An aspartate wedged between a proline and a glycine, in a loop with no bulky hydrophobic side chain at its centre, is the landmark of this site. It belongs to a GNAT family acetyltransferase from Erysipelothrix, possibly one domain of the full protein. The binder is an 85-residue minibinder. All structures and outcomes here are computed, and none has been checked by experiment.

Target: MITIQTTTIEQVLPIRHKAMYPDGPITLAQTEDDLHATHYGLFIDQQCLSVITAVDHDDTIQLRKFATLPSLQNQGYGSMLLSHVLSLYNGRIILNARTSKISYYKRFGFRQTNQTFTRNDIDYCIMEVLR

Starting binder: SRVEEALRLLRILRARIQADPRASEEDKESMDRLMAKVAAAGDGLTPRSLAAIREGLERYPDDPLEAHKYIVRKIYGDPDDDNSQ

Backbone model:
């Protein structure tokens, strides 16, 4: 039973922690936007295994902190979650993609913008899709 | 060596985290993972990584969880998108 639904920060944080911040304290996985953001999770038999957060910036939705449990990555779960969440929004949707992930996001209709930046020696591109 | 000094400093931080009443068991396990990762780097540990460890302890002498957070963020970055593929 795979289900995709809104969920709580309490469900999201452990997934973010394991996938993105395993060597730091769990509070490192929190963001300032979490209080007012919408959190989504993909569940198998009531166990959350992939998460993404949508932040509303008036006329644009920003997707952030897209994470899947490390042992379950590369099995299509993240792609299922992302496809579902994209179907819920109309208008401009953006995300910050590592340059190594640009091709992945293009499969979902995202295209590169001319906005790029580097943070801690990792190169990012802002990518967008109009729905 | 650079890795020996880094591990010496991280053992100090680990002891402070273990004594901190705010530290959960998960926080303690995450500190052990950081130490294992630094040890595994061996001679490949960069001067920038050692500097981050020193800075964390210097900036947050009385807050070991903040020092831990600072160090991880400086060495490994703040991943602002995904590990979900």
């Amino acid at each position: 039973m795979i289900t995709i639904q809104t969920t709580t920060i309490e469900q999201v944080l452990p997934i973010r922690h394991k996938a993105m911040y395993p060597d730091g304290p769990i509070t490192l996985a929190q963001t300032e936007d979490d209080l007012h953001a919408t959190h989504y999770g993909l569940f198998i038999d009531q166990q959350c295994l992939s998460v993404i957060t949508a932040v509303d910036h008036d006329d644009t939705i920003q997707l952030r902190k897209f994470a899947t449990l490390p042992s379950l990555q590369n099995q299509g779960y993240g792609s299922m979650l992302l496809s579902h969440v994209l179907s819920l929004y109309n208008g401009r949707i953006i995300l910050n993609a590592r340059t190594s992930k640009i091709s992945y996001y293009k499969r979902f209709g995202f295209r590169q913008t001319n906005q790029t930046f580097t943070r801690n020696d990792i190169d990012y591109c802002i990518m967008e899709v109009l729905r | 060596s650079r890795v020996e000094e880094a591990l010496r400093l991280l053992r100090i931080l680990r002891a402070r985290i273990q004594a901190d009443p705010r530290a959960s068991e998960e926080d303690k396990e995450s500190m052990d993972r950081l130490m294992a990762k630094v040890a595994a780097a061996g001679d490949g540990l960069t001067p920038r990584s050692l500097a981050a460890i020193r800075e964390g302890l210097e900036r947050y002498p009385d807050d070991p969880l903040e020092a831990h957070k600072y160090i991880v963020r400086k060495i490994y970055g703040d991943p602002d998108d995904d590990n979900s593929q």

In the starting model, binder helices 2 and 4 meet the target's loop around D23. The binder's tail, D78 to Q85, runs past target R64, K65 and F66 toward K101 and Y104. Mutations always refer to the binder, and each design is built on, and compared with, the best design so far.

## Design 1: Position 79

What does P79G do to the binder's tail?

Prediction: The modelled interface is essentially unchanged, and the mutation is not kept. Proline rests against target M20 and Y21, whereas glycine hydrogen-bonds through its backbone to target Y21 and K65. Packing lost and hydrogen bonding gained may roughly cancel.

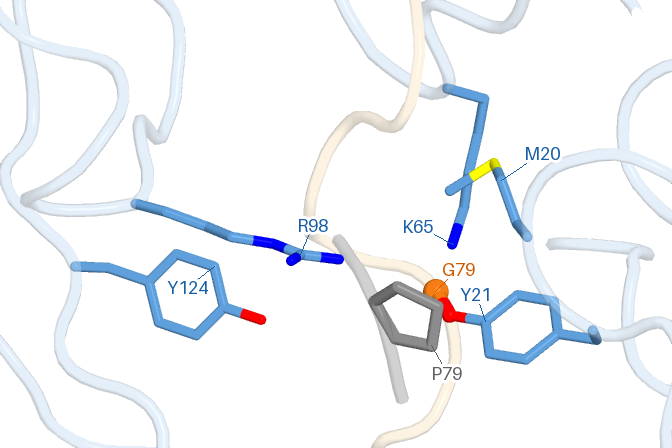
P79G near target M20, Y21 and K65, with the old side chain gray, the new one orange and target residues blue. Throughout, dashed lines are the polar contacts of just the one model drawn; the text follows the consensus of the predictions, so the two can differ.

## Design 2: Position 30

How does helix 2 take S30E?

Prediction: The modelled interface deteriorates, so serine stays. It hydrogen-bonds to target H17 and to the backbone of target P22 and G24. The variant cannot be placed reliably, but glutamate may be too long for this spot, and it would bring negative charge near target D23.

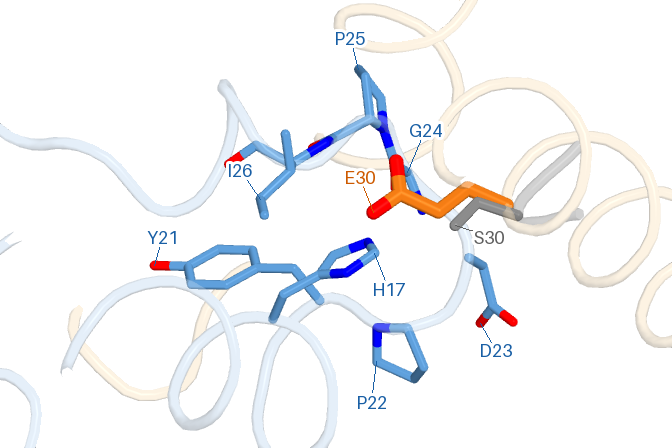
S30E laid onto the earlier design's pose, beside target H17 and P22 to P25.

## Design 3: Positions 26, 79 and 81

What comes of E26L+P79G+D81E, spanning helix 2 and the tail?

Prediction: The modelled interface improves, and all three mutations are carried forward. Binder E81 keeps the aspartate's backbone hydrogen bond to target F66 and adds salt bridges to target R64 and K65, plausibly through its longer reach. Binder L26 only grazes the target's H17, where glutamate packed, and G79 makes little contact. P79G was neutral alone, but no single mutation can be credited.

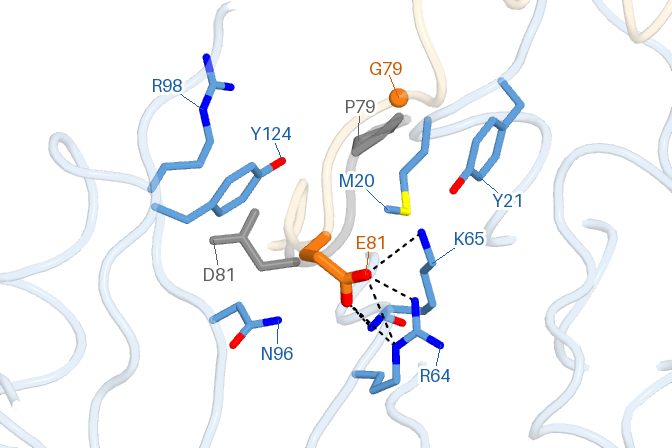
D81E and P79G among target M20, Y21, R64, K65 and R98.

## Design 4: Positions 68, 76 and 83

How does H68V+Y76K+N83I fare, in helix 4 and the tail?

Prediction: The modelled interface deteriorates sharply, and the set is dropped. Binder H68 hydrogen-bonds to the backbone of target D23, and N83 to target A19 and Q73. Valine and isoleucine side chains cannot make such bonds, while binder Y76 has little contact to lose. Those lost bonds are plausible causes, but the variant's placement is uncertain and the mutations cannot be separated.

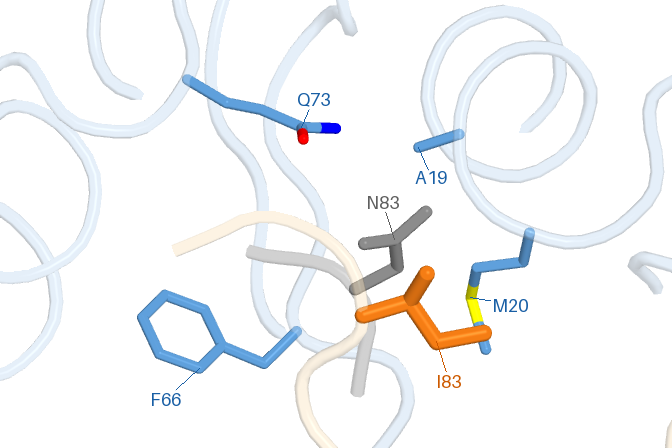
N83I with target A19, M20, F66 and Q73.

## Design 5: Position 33

What follows from R33I in helix 2?

Prediction: A large deterioration of the modelled interface rules it out. Arginine lies against target P22, with the acidic D23 next door. No dependable pose emerges for isoleucine, which may lack both the reach and the charge that suit this loop.

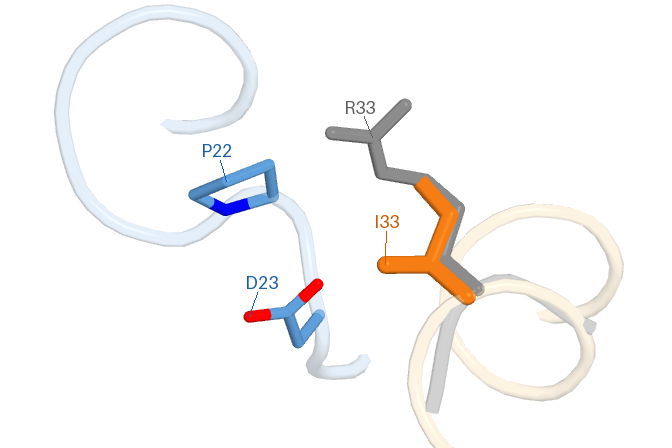
R33I laid onto the earlier design's pose, next to target P22 and D23.

## Design 6: Position 27

What is the effect of D27E, also in helix 2?

Prediction: The modelled interface deteriorates greatly, and aspartate is retained. It sits against target P25 and hydrogen-bonds to the backbone of target I26. The variant's position is unresolved, but since the charge is the same, the extra methylene probably spoils a bond that needs a precise distance.

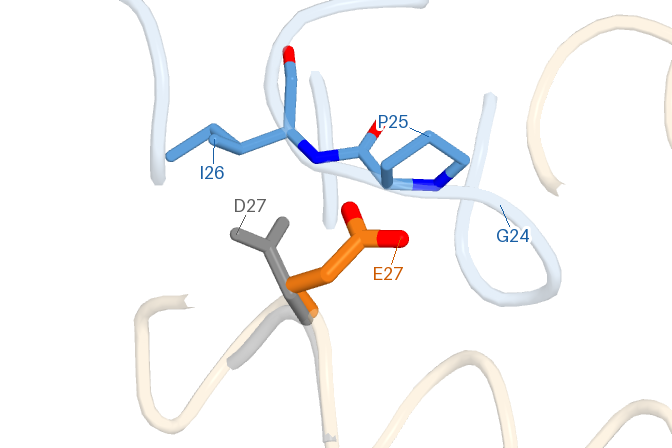
D27E laid onto the earlier design's pose, by target G24, P25 and I26.

## Design 7: Position 30

How does S30M, a hydrophobic choice for helix 2, compare?

Prediction: It is rejected, as the modelled interface deteriorates severely. Methionine cannot reproduce serine's hydrogen bonds to target H17 and the loop backbone, and the variant settles into no trustworthy pose. With both an acidic and a neutral long side chain losing here, crowding is a likely common cause.

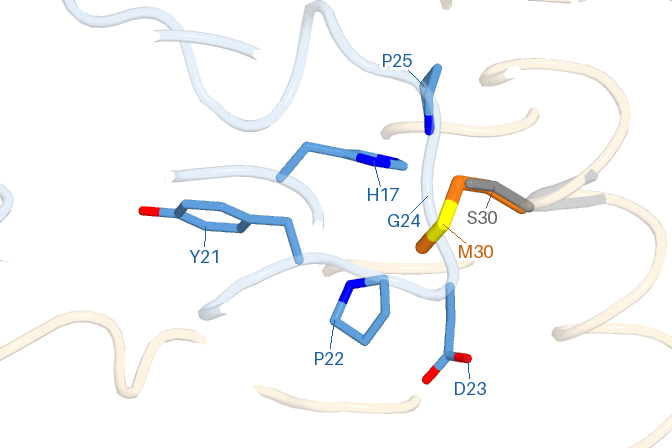
S30M laid onto the earlier design's pose, with target H17 and Y21 to P25.

## Design 8: Positions 26, 37 and 80

What happens with L26Y+K37L+D80G, in helix 2 and the tail?

Prediction: The modelled interface deteriorates heavily, and none is kept. Binder K37 forms a salt bridge with target D23, and binder D80 with target R98. Both charges disappear, while the lightly engaged binder L26 gains bulk. Lost charge pairing could explain the result, though the variant has no reliable pose and the blame cannot be divided.

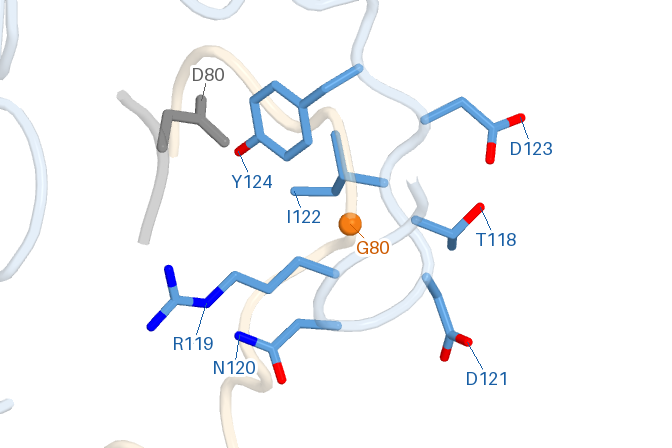
D80G laid onto the earlier design's pose, alongside target T118 to Y124.

## Design 9: Position 34

What does an aromatic ring in helix 2, L34F, bring?

Prediction: The modelled interface improves, making this the best design so far. Leucine scarcely reaches target D23, whereas phenylalanine packs against it. The ring probably fills spare room beside the loop, a reminder that a charged residue also offers surface for packing.

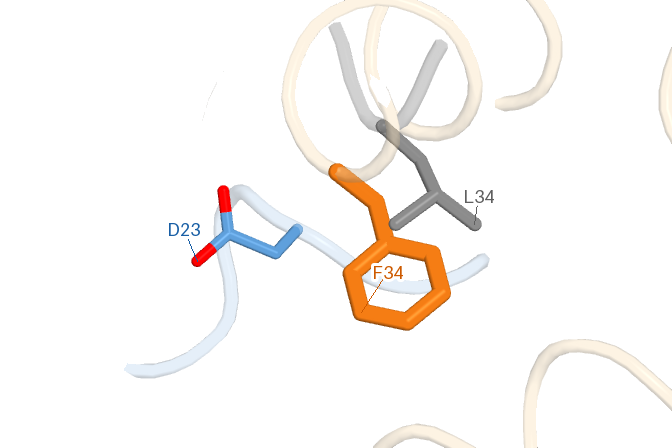
L34F beside target D23.

## Design 10: Positions 26, 33 and 81

Where does L26N+R33Y+E81I lead, across helix 2 and the tail?

Prediction: The modelled interface deteriorates by a wide margin, so the set is discarded. Binder E81, which pairs with target R98 in this model of the best design so far, gives way to an isoleucine that only packs there. Binder Y33 lies against target P22 and D23 but carries no positive charge, and N26 remains peripheral. Either lost charge could matter.

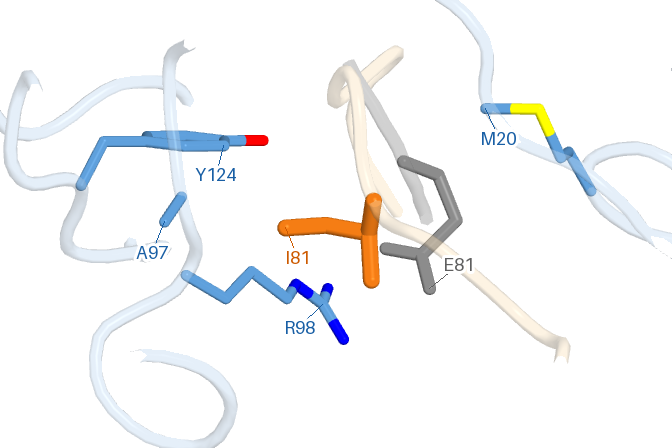
E81I near target M20, A97, R98 and Y124.

## Design 11: Position 33

How does the polar but neutral R33Q do in helix 2?

Prediction: The modelled interface deteriorates, and arginine stays. Glutamine only brushes target P22 and D23, giving up arginine's packing on the proline. Every replacement tried here is shorter and uncharged, which suggests that length, positive charge or both are useful.

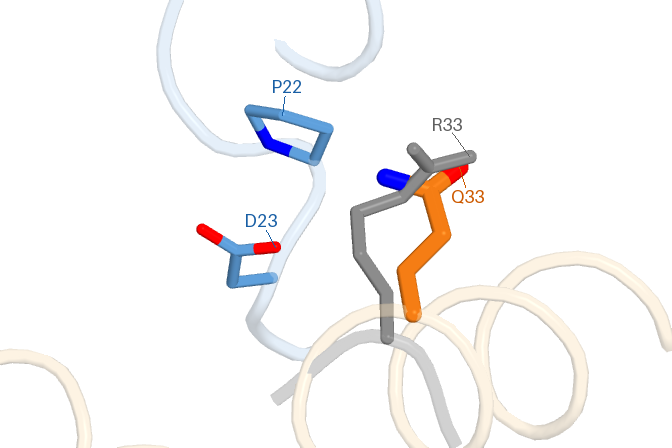
R33Q with target P22 and D23.

## Design 12: Position 30

What about a modest enlargement in helix 2, S30N?

Prediction: The modelled interface deteriorates, and the mutation is left behind. Asparagine still hydrogen-bonds to target H17 and G24, but loses the bond to target P22. Nearby, binder D27 lets go of target P25 and I26, and binder R33 of target P22. The added bulk seems to push the helix off the loop.

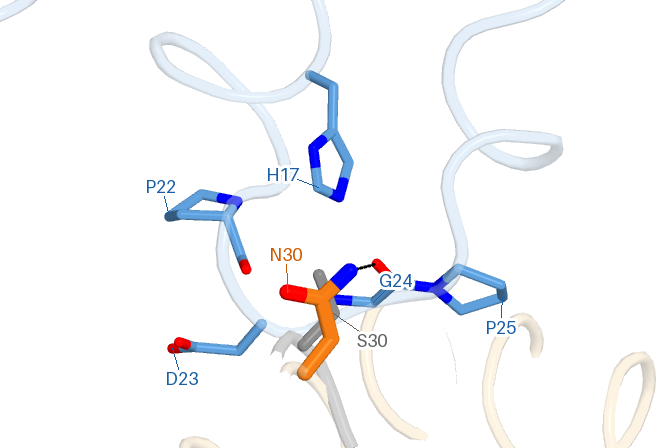
S30N facing target H17 and P22 to P25.

## Design 13: Position 82

What does the charge reversal D82K do in the tail?

Prediction: The modelled interface holds about level, and aspartate is kept. It packs against target F66 and K101 and hydrogen-bonds to target Y105. Lysine instead lies against target M20 and R98, close to a like charge. New contacts from binder D80 and E81 may compensate, suggesting that the tail can rearrange.

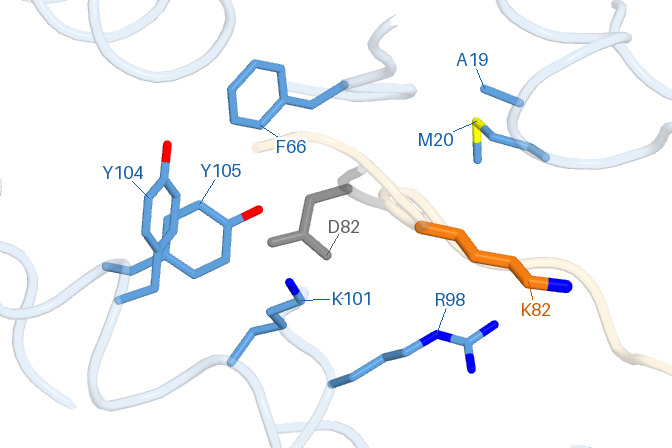
D82K amid target M20, F66, R98, K101 and Y105.

## Design 14: Position 30

What results when S30G removes a side chain from helix 2?

Prediction: The modelled interface improves greatly, and glycine is carried forward. Serine's hydrogen bonds vanish, leaving only light contact with target H17 and P22 to G24. In the tail, binder D80 and E81 gain hydrogen bonds to target K65. The local contacts alone do not explain the gain. Since glutamate, methionine and asparagine all lose here, clearance probably matters more than hydrogen bonding.

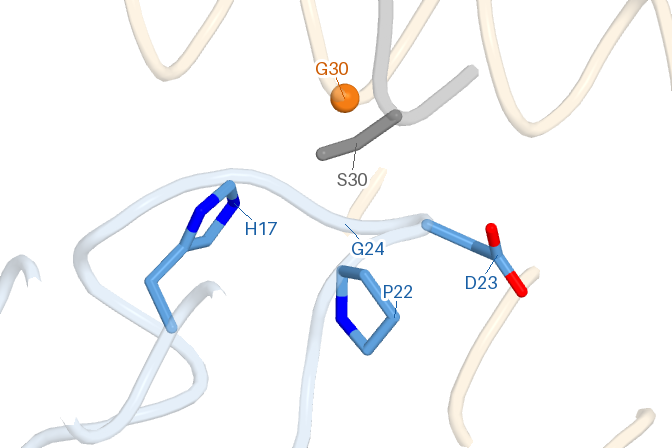
S30G opposite target H17, P22, D23 and G24.

## Design 15: Position 83

How does the tail respond to N83Q?

Prediction: Little changes in the modelled interface, so asparagine remains. Glutamine loses the side-chain hydrogen bonds to target A19 and Q73 but packs against target A19 and M20. The backbone bonds to target F66, T68 and Q73 persist and may do much of the work here.

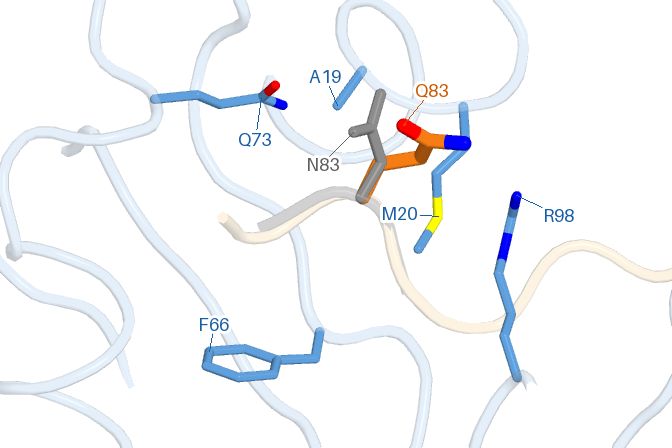
N83Q among target A19, M20, F66 and Q73.

## Design 16: Position 84

What is the result of trimming the tail's serine with S84A?

Prediction: The modelled interface neither improves nor deteriorates appreciably, and serine stays. Both residues pack against target F66 and A67 and hydrogen-bond through their backbone to target T68. The hydroxyl appears dispensable.

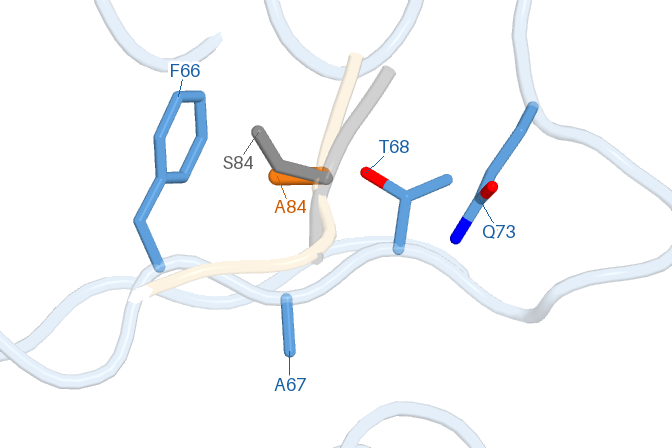
S84A by target F66, A67, T68 and Q73.

## The resulting binder

The best design overall is design 14, carrying E26L+S30G+L34F+P79G+D81E. Its modelled interface is greatly improved over the start and is predicted with confidence.

Final binder: SRVEEALRLLRILRARIQADPRASELDKEGMDRFMAKVAAAGDGLTPRSLAAIREGLERYPDDPLEAHKYIVRKIYGDGDEDNSQ

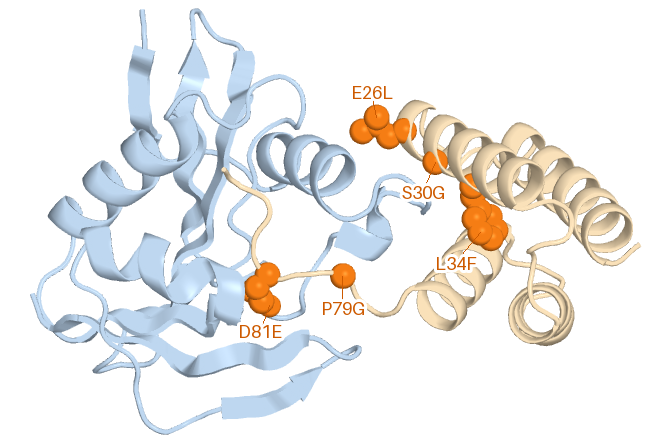
The whole final complex, with the target pale blue, the binder pale orange and the side chains that differ from the start as orange spheres.

## What this target wants

At the target's P22 to P25 loop, the predictions favor a close-fitting helix. That means glycine at binder position 30, a short aspartate at 27 to bond with the backbone of target I26, and phenylalanine at 34 to pack on target D23. Binder R33 and K37 both form salt bridges with that aspartate in the final model. From helix 4, binder H68 bonds to the loop's backbone, while K69, V72 and R73 cover target L28. Of these, K37 and H68 were changed only in combinations, and the other helix 4 contacts were never varied.

Along the tail, the predictions favor acidic side chains at binder positions 80 and 81, facing target R98, R64 and K65, though this evidence also comes from combined mutations. Backbone hydrogen bonds from binder positions 81 and 83 to 85 fasten the tail to target K65, F66, T68, Q73 and N74. Binder positions 79, 82, 83 and 84 each tolerate the single substitution tried.

The changes to avoid, according to the predictions, are added bulk at binder position 30, a longer acid at 27, a shorter uncharged residue at 33, and combinations that strip away the binder's charged or hydrogen-bonding contacts.